User: What surface does this minibinder cover on its target, ADP-ribose pyrophosphatase from Pseudomonas?

Target: MITCHVKYTVDPYQLPAFEAYSRLWMRLVTRMGGKHHGYFLPAEGANNIAYCLFSFSSLAAYEQYRKQAETDPECIAAVALATEQRFILSYERSFLKPLLEPRIRSLALCVFHHQGKILVNVFDDPVTQQTLCRPLGGGIEFGERGRDAIAREIEEELGQSISDVRLLGTLESLFHYADTPGHEIVQVFDARLDDASLYQQPWVEGRESDGSPFRARWCDSADFERIGPLVPQGLQALLRDLSLLG

Starting binder: GFKEHAFRILRAVMRTLRRNGEYDPEMVRRTLHDAIDIAADELSRRDGYPREYRRRAAQLKRYISRNIERFAPADLAEADELFREALRSVN

Co-folded model of the target and the binder:
């Protein structure tokens, strides 16, 4: 994990333009795989100094982000605007080792079920090499309801629409993954895939947010015994109590 | 106003695309469209006319899409004339 710190010298008569630029780049960095920690605008003291902080998994990931931004239309447009309006007078970049408080994460997972099997992604912990199974879904964004997060995530990952979204329960999960402690509050939904043909296939093709392909598989409890545990903890019991998992 | 701000941004974008050697019509169209949307959002925050600026942005984007083959000019003076023509079509 590497954190980029940027100190900006800005035109104090164009702070609203810099603020708009800042809001845009918080979204752009996030879209390109970074974690943005925020912009800090002039308040007291100097009227023309601002800061931002954002992180990537490595300097190599930061370099890939820089290359991607050079050809991304939205980034090109944003930089061209800033260059023409000259609200950024100068800047300095520093690369720092982050020391950040761990945070509780809110997730929404969607359980597609058919004849006692559920659709899961199968993956390995890169440190322990343990194989894990998890339903599709992802983080709930600020201002977003969990049911809307599921619709967004399934469209992003599978290119599919869903119907009949229902909250099944909420789980709290404390765990370690990749030698890192995790803490998640998980809303568990079920839903129906609108494309019924997917229930007849042994797997469903998908893509992760970084563009990496994956295959989701239909699994039951016997499959989890053979392949690896269903996560988060408590999910298998929840689904068996509801008679959705065989 | 909208027309002056949009002209400056479109010109800056075209300068950047030319410097990078980018002449793929789809890339040019997407970049100009994104620039127009960014400009309209900025003006909406500054001036408070979001409906009006969105309407004008949509007209400009439509004109550029219909005429995209013309927006790969040999020099910036030609680009300026094309953008002025496009902006004359915006109500």
């Amino acid at each position: 994990m590497i954190t980029c710190h940027v100190k900006y010298t800005v035109d104090p008569y164009q702070l609203p333009a810099f603020e708009a630029y800042s809001r845009l780049w918080m979204r752009l960095v996030t879209r390109m795989g970074g974690k943005h920690h925020g912009y800090f605008l002039p308040a007291e003291g100097a009227n023309n100094i601002a800061y931002c902080l954002f992180s990537f998994s490595s300097l190599a990931a930061y370099e890939q982000y820089r290359k991607q931004a050079e050809t991304d239309p939205e980034c090109i447009a944003a930089v061209a605007l800033a260059t023409e309006q000259r609200f950024i007078l100068s800047y300095e970049r520093s690369f720092l080792k982050p020391l950040l408080e761990p945070r509780i994460r809110s997730l929404a997972l969607c359980v597609f079920h058919h004849q006692g099997k559920i659709l899961v992604n199968v993956f390995d912990d890169p440190v322990t090499q343990q194989t894990l199974c998890r339903p599709l879904g992802g983080g709930i964004e600020f201002g977003e309801r969990g049911r809307d997060a599921i619709a967004r995530e399934i469209e992003e990952e599978l290119g599919q629409s869903i119907s009949d979204v229902r909250l099944l329960g909420t789980l709290e999960s404390l765990f370690h993954y990749a030698d890192t402690p995790g803490h998640e509050i998980v809303q568990v939904f079920d839903a129906r895939l609108d494309d019924a043909s997917l229930y007849q296939q042994p797997w469903v093709e998908g893509r992760e947010s970084d563009g990496s392909p994956f295959r989701a598989r239909w699994c039951d409890s016997a499959d989890f015994e053979r392949i690896g545990p269903l996560v988060p903890q408590g999910l298998q019991a929840l689904l068996r109590d509801l008679s959705l998992l065989g | 106003g909208f027309k002056e701000h949009a002209f400056r941004i479109l010109r800056a974008v075209m300068r950047t695309l030319r410097r990078n050697g980018e002449y793929d019509p789809e890339m040019v169209r997407r970049t100009l469209h994104d620039a127009i949307d960014i400009a309209a959002d900025e003006l909406s925050r500054r001036d408070g006319y979001p409906r009006e600026y969105r309407r004008r942005a949509a007209q400009l984007k439509r004109y550029i899409s219909r005429n995209i083959e013309r927006f790969a000019p040999a020099d910036l003076a030609e680009a300026d004339e094309l953008f002025r023509e496009a902006l004359r079509s915006v109500n």

Reply: It covers a mostly helical patch where alanines and other nonpolar residues lie among glutamates, and it does so with its first two helices. All structures and binding effects here are computed, with no experimental test. Each mutant is compared with the template, meaning the best design so far.

User: Binder A12, in helix 1, rests against target A80 and E84, while binder A35, in helix 2, grazes target A77. Is A12Y/A35K better, worse or equivalent?

Reply: A worse binder, by prediction. It has no reliable placement on the target. Crowding is plausible, but neither change can be blamed alone.

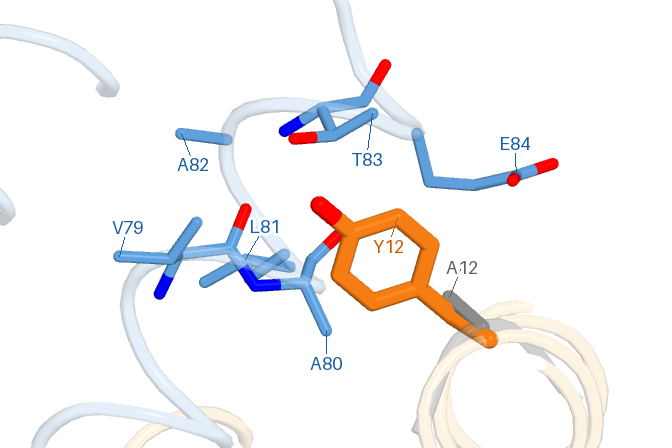
A12Y overlaid on the template's pose near target A80 and E84, with the old side chain gray, the new one orange and target residues blue. Only one of the repeated predictions is pictured each time, with dashes for its possible hydrogen bonds; only those that persist from model to model count as bonds in the text.

User: Binder N20, in helix 1, just reaches target E70. Does N20R improve or worsen binding?

Reply: It is predicted to improve it, and becomes the template. Arginine hydrogen-bonds to the backbone of target E70, although binder T16 loses target I76. The longer reach may help.

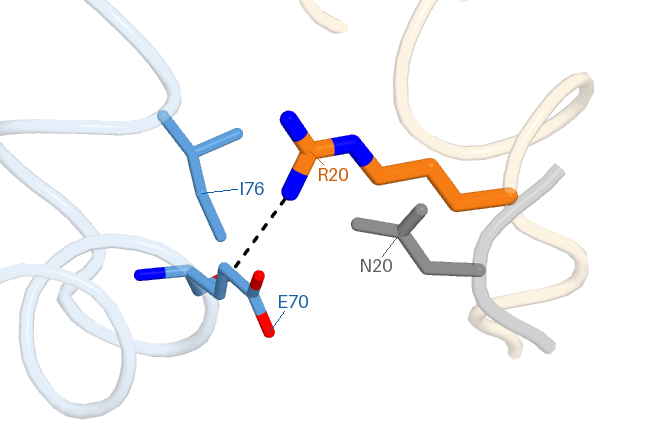
N20R beside target E70 and I76.

User: Back to binder A12, against target A80 and E84. Is A12K good or bad for binding?

Reply: Very bad, the models suggest. No dependable binding arrangement emerges. Lysine could in principle pair with the glutamate, but this spot probably has room only for a small side chain.

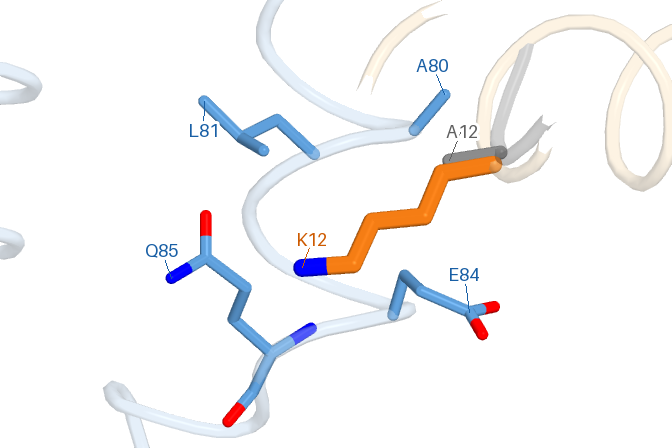
A12K overlaid on the template's pose near target A80 and E84.

User: Binder R15, in helix 1, forms a salt bridge with target E84. True or false: R15Y would outperform the template.

Reply: False, it is expected to underperform. Tyrosine finds no consistent partner, and losing the charge pair is the likely cost.

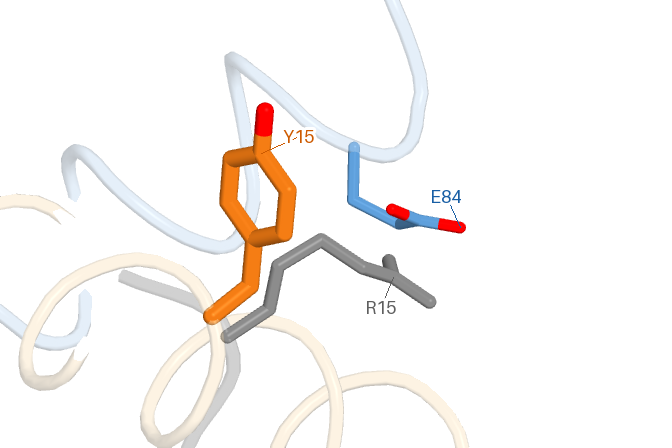
R15Y beside target E84.

User: Binder D34, in helix 2, touches target P73 and E74 and hydrogen-bonds to the latter's backbone. How do you evaluate D34Y?

Reply: A far better binder in the predictions, so it is carried forward. Tyrosine gives up the hydrogen bond but lies against both residues. Its ring probably suits the proline, and it removes a negative charge beside a glutamate.

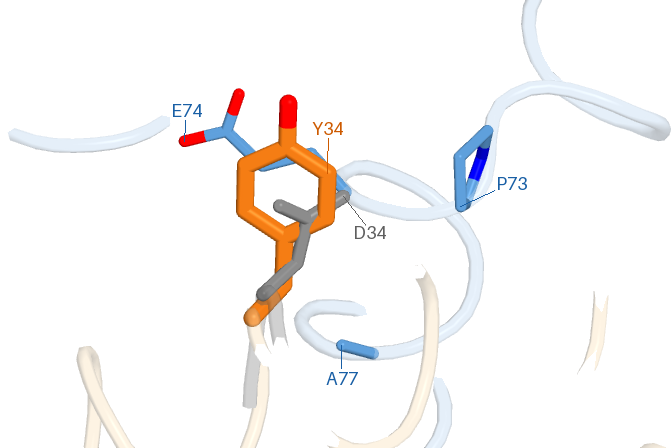
D34Y with target P73, E74 and A77.

User: Binder R8, in helix 1, skims target E84 and Q85. Does R8H help or hurt?

Reply: Neither; predicted binding looks unchanged, and the template keeps arginine. Histidine only brushes target E84, suggesting a peripheral position.

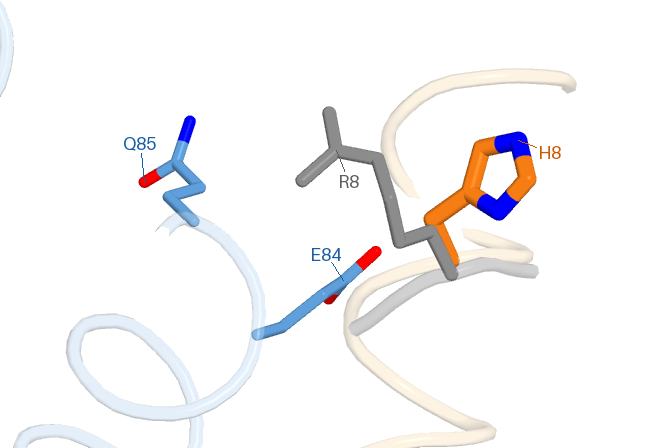
R8H near target E84 and Q85.

User: Binder R20 bonds to the backbone of target E70, and binder R30, in helix 2, leans on target P73. Good or bad: R20Q/R30Y?

Reply: Very bad for predicted binding. The mutant cannot be placed with confidence, so contacts do not reveal which change is responsible.

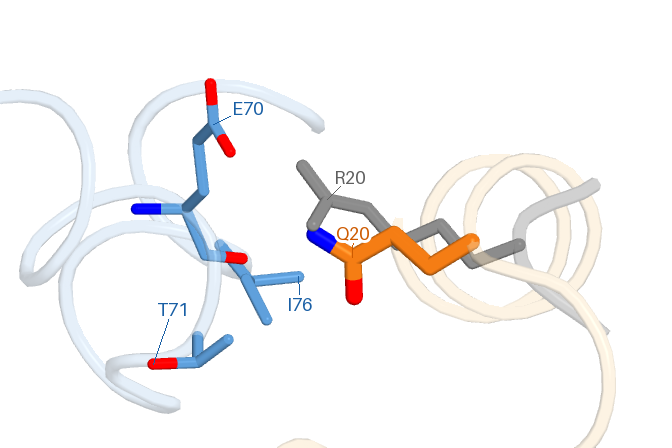
R20Q overlaid on the template's pose near target E70, T71 and I76.

User: In helix 2, binder M27 touches target T71 and P73, and binder T31 touches target P73, I76 and A77. True or false: M27I/T31M would beat the template.

Reply: False, it is predicted to fall far short, with no trustworthy pose. Methionine may overfill the threonine's space, though the two changes are not separated.

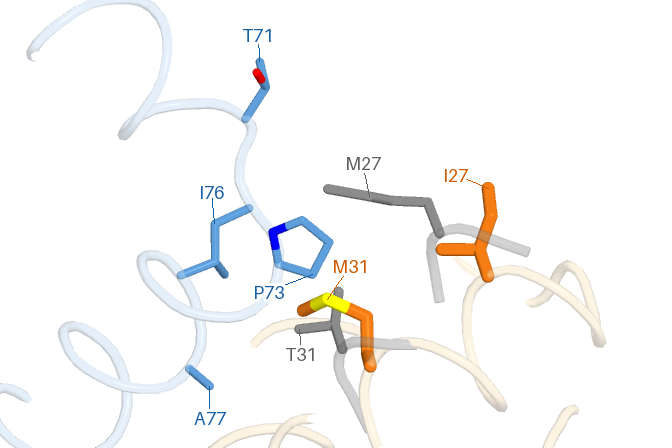
M27I/T31M with target T71, P73, I76 and A77.

User: Binder I38, in helix 2, sits against target L24 and A77. Is I38V better, worse or equivalent?

Reply: A far worse binder, as modeled. Valine keeps target L24 but loses A77, and binder Y34 shifts from target P73 to A77. Removing one methylene group apparently disturbs the neighboring packing too.

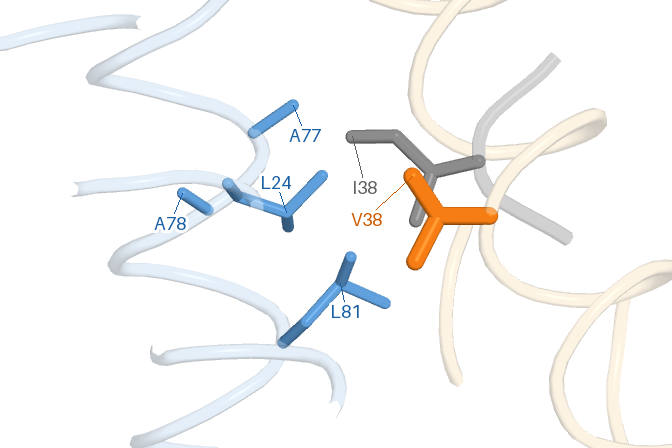
I38V among target L24, A77, A78 and L81.

User: Binder R20 bonds to target E70, and binder M27 meets target T71 and P73. Does R20N/M27I improve or worsen binding?

Reply: It worsens it, by prediction. Asparagine keeps the backbone hydrogen bond, but isoleucine only grazes target P73, and binder V13 and T31 both lose target A77. Looser packing may explain this, with either change contributing.

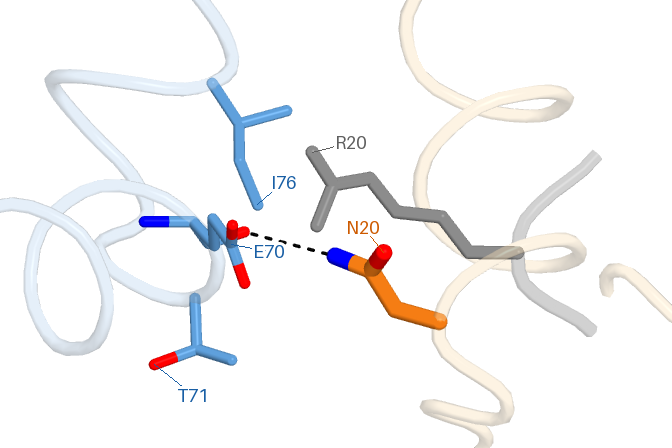
R20N beside target E70, T71 and I76.

User: With binder R20 on target E70 and binder R30 on target P73, is R20G/R30L good or bad?

Reply: Very bad, the computation suggests, and no convincing complex forms. Glycine can destabilize a helix, and losing two arginines may reduce attraction to this acidic patch, but the cause is unresolved.

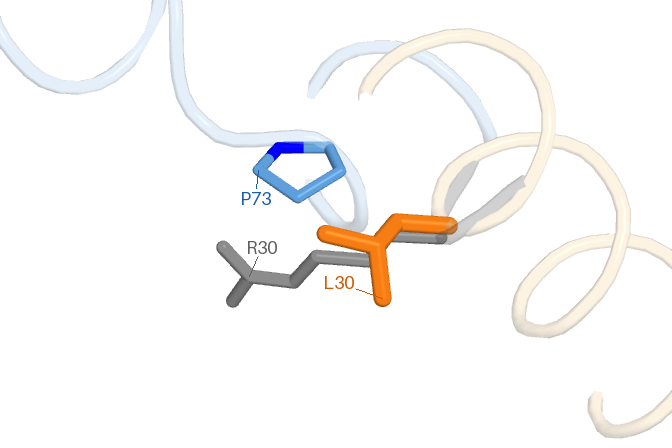
R30L overlaid on the template's pose near target P73.

User: Binder I9, in helix 1, contacts target L81, while binder E42, in helix 2, brushes target L81 and Q85. True or false: I9A/E42Q would outperform the template.

Reply: True, it is predicted to, and both changes are kept. Alanine still touches target L81, while glutamine meets target A17 and hydrogen-bonds to Q85. Binder R45 gains target E19 and A20, forming a salt bridge with the glutamate. Less bulk and less negative charge may together let helix 2 settle closer.

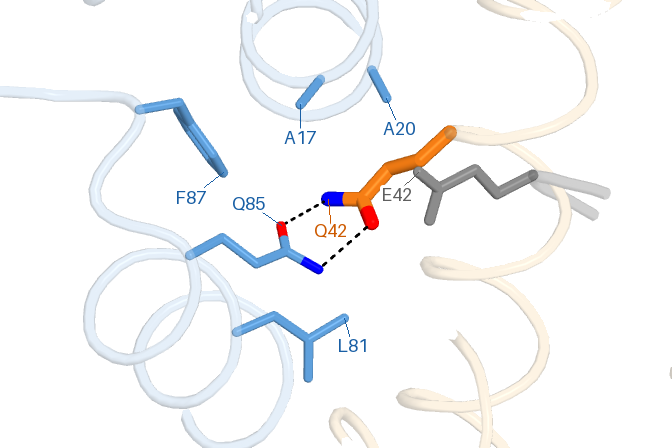
E42Q with target A17, L81 and Q85.

User: Binder R20 now lies against target I76 as well as bonding to E70. How does R20M rate?

Reply: Equivalent in predicted binding, so arginine stays. Methionine keeps the contact with target I76 without the hydrogen bond, suggesting that a long, flexible chain matters more than that bond or the charge.

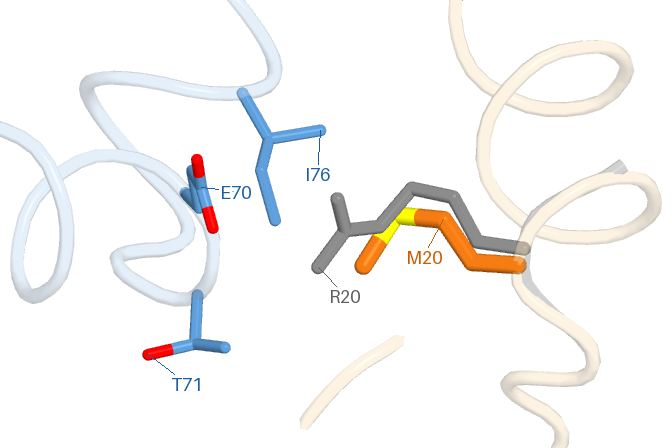
R20M beside target E70, T71 and I76.

User: Binder M27 now rests on target P73. Does M27L improve or worsen binding?

Reply: Neither; it looks neutral in the models and is not adopted. Leucine keeps that contact, so it seems an adequate substitute. Binder R8 gains a salt bridge to target E84 without evident net benefit.

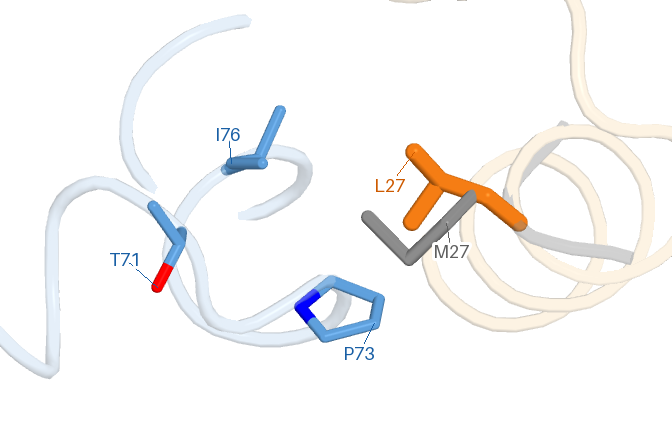
M27L near target T71, P73 and I76.

User: Binder L17, in helix 1, lightly touches target I76, and binder R20 contacts target E70 and I76. Good or bad: L17V/R20Y?

Reply: Very bad, by prediction, with the binder's placement uncertain. Valine is less suited to helices, and a rigid ring may fit poorly at position 20, but neither effect is isolated.

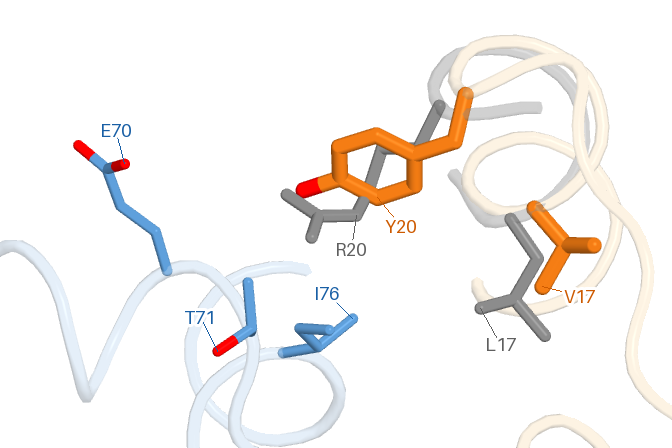
L17V/R20Y overlaid on the template's pose near target E70, T71 and I76.

User: Binder A9 touches target L81. True or false: A9W would beat the template.

Reply: False, it is expected to bind less well. Tryptophan reaches target L81 and Q85, but binder Q42 loses target A17, and binder R45 loses its packing and salt bridge with target E19. The bulk probably props that end of the interface open.

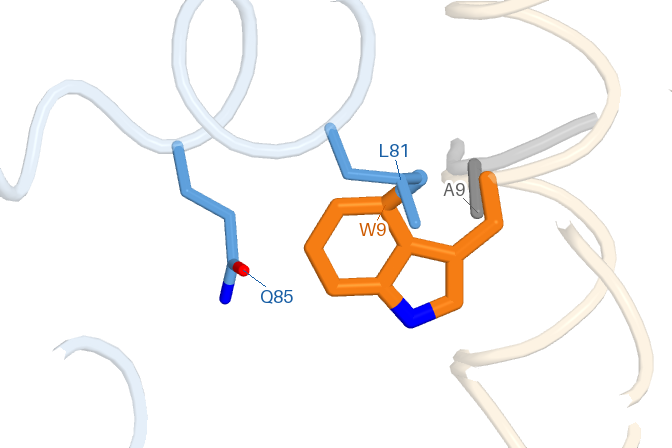
A9W beside target L81 and Q85.

User: At that same alanine facing target L81, is A9L better, worse or equivalent?

Reply: A worse binder, as computed. Leucine touches target A80 and L81, yet the same contacts of binder Q42 and R45 disappear. This supports a preference for a small residue here.

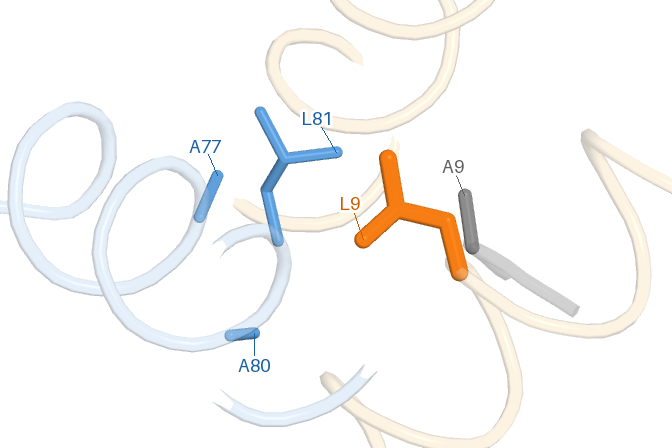
A9L with target A77, A80 and L81.

User: Which design ranks best overall?

Reply: The one carrying I9A/N20R/D34Y/E42Q, which is predicted to bind far better than the start and has a confidently modeled interface.

Its sequence: GFKEHAFRALRAVMRTLRRRGEYDPEMVRRTLHYAIDIAADQLSRRDGYPREYRRRAAQLKRYISRNIERFAPADLAEADELFREALRSVN

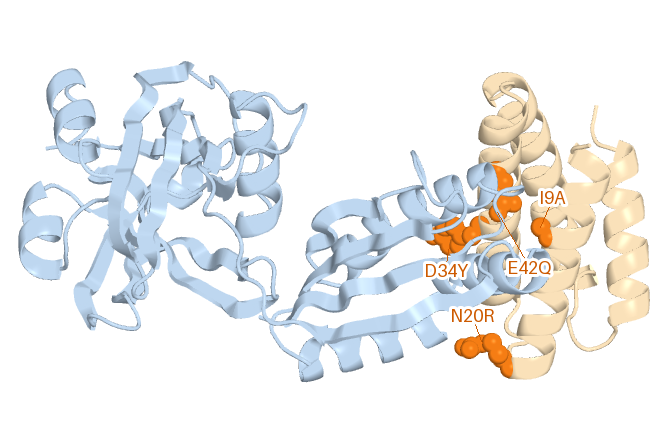
The whole final complex, with the target pale blue, the binder pale orange and side chains that differ from the start as orange spheres.

User: What does this target want from a binder?

Reply: The predictions favor close packing along the target helix that runs through P73, A77 and L81. Binder helix 2 surrounds target P73 with an aromatic Y34, a compact T31, R30, and methionine or leucine at 27. Binder I38 supplies the hydrophobic bulk to meet target L24, A77, A78 and L81. Farther along, neutral binder Q42 hydrogen-bonds to target Q85, and positive binder R45 pairs with target E19, despite the like charge of target R23 nearby.

On binder helix 1, they favor alanines at 9 and 12, V13 against target A77, and a long, flexible residue at 20 against target I76. Arginine is preferred to tyrosine at 15, although its salt bridge is absent from the final model.

They argue against enlarging binder positions 9 or 12, shortening I38, or putting aspartate at 34 beside target E74. Replacing binder L17, R30 or T31 also looks risky, though that evidence comes only from paired changes.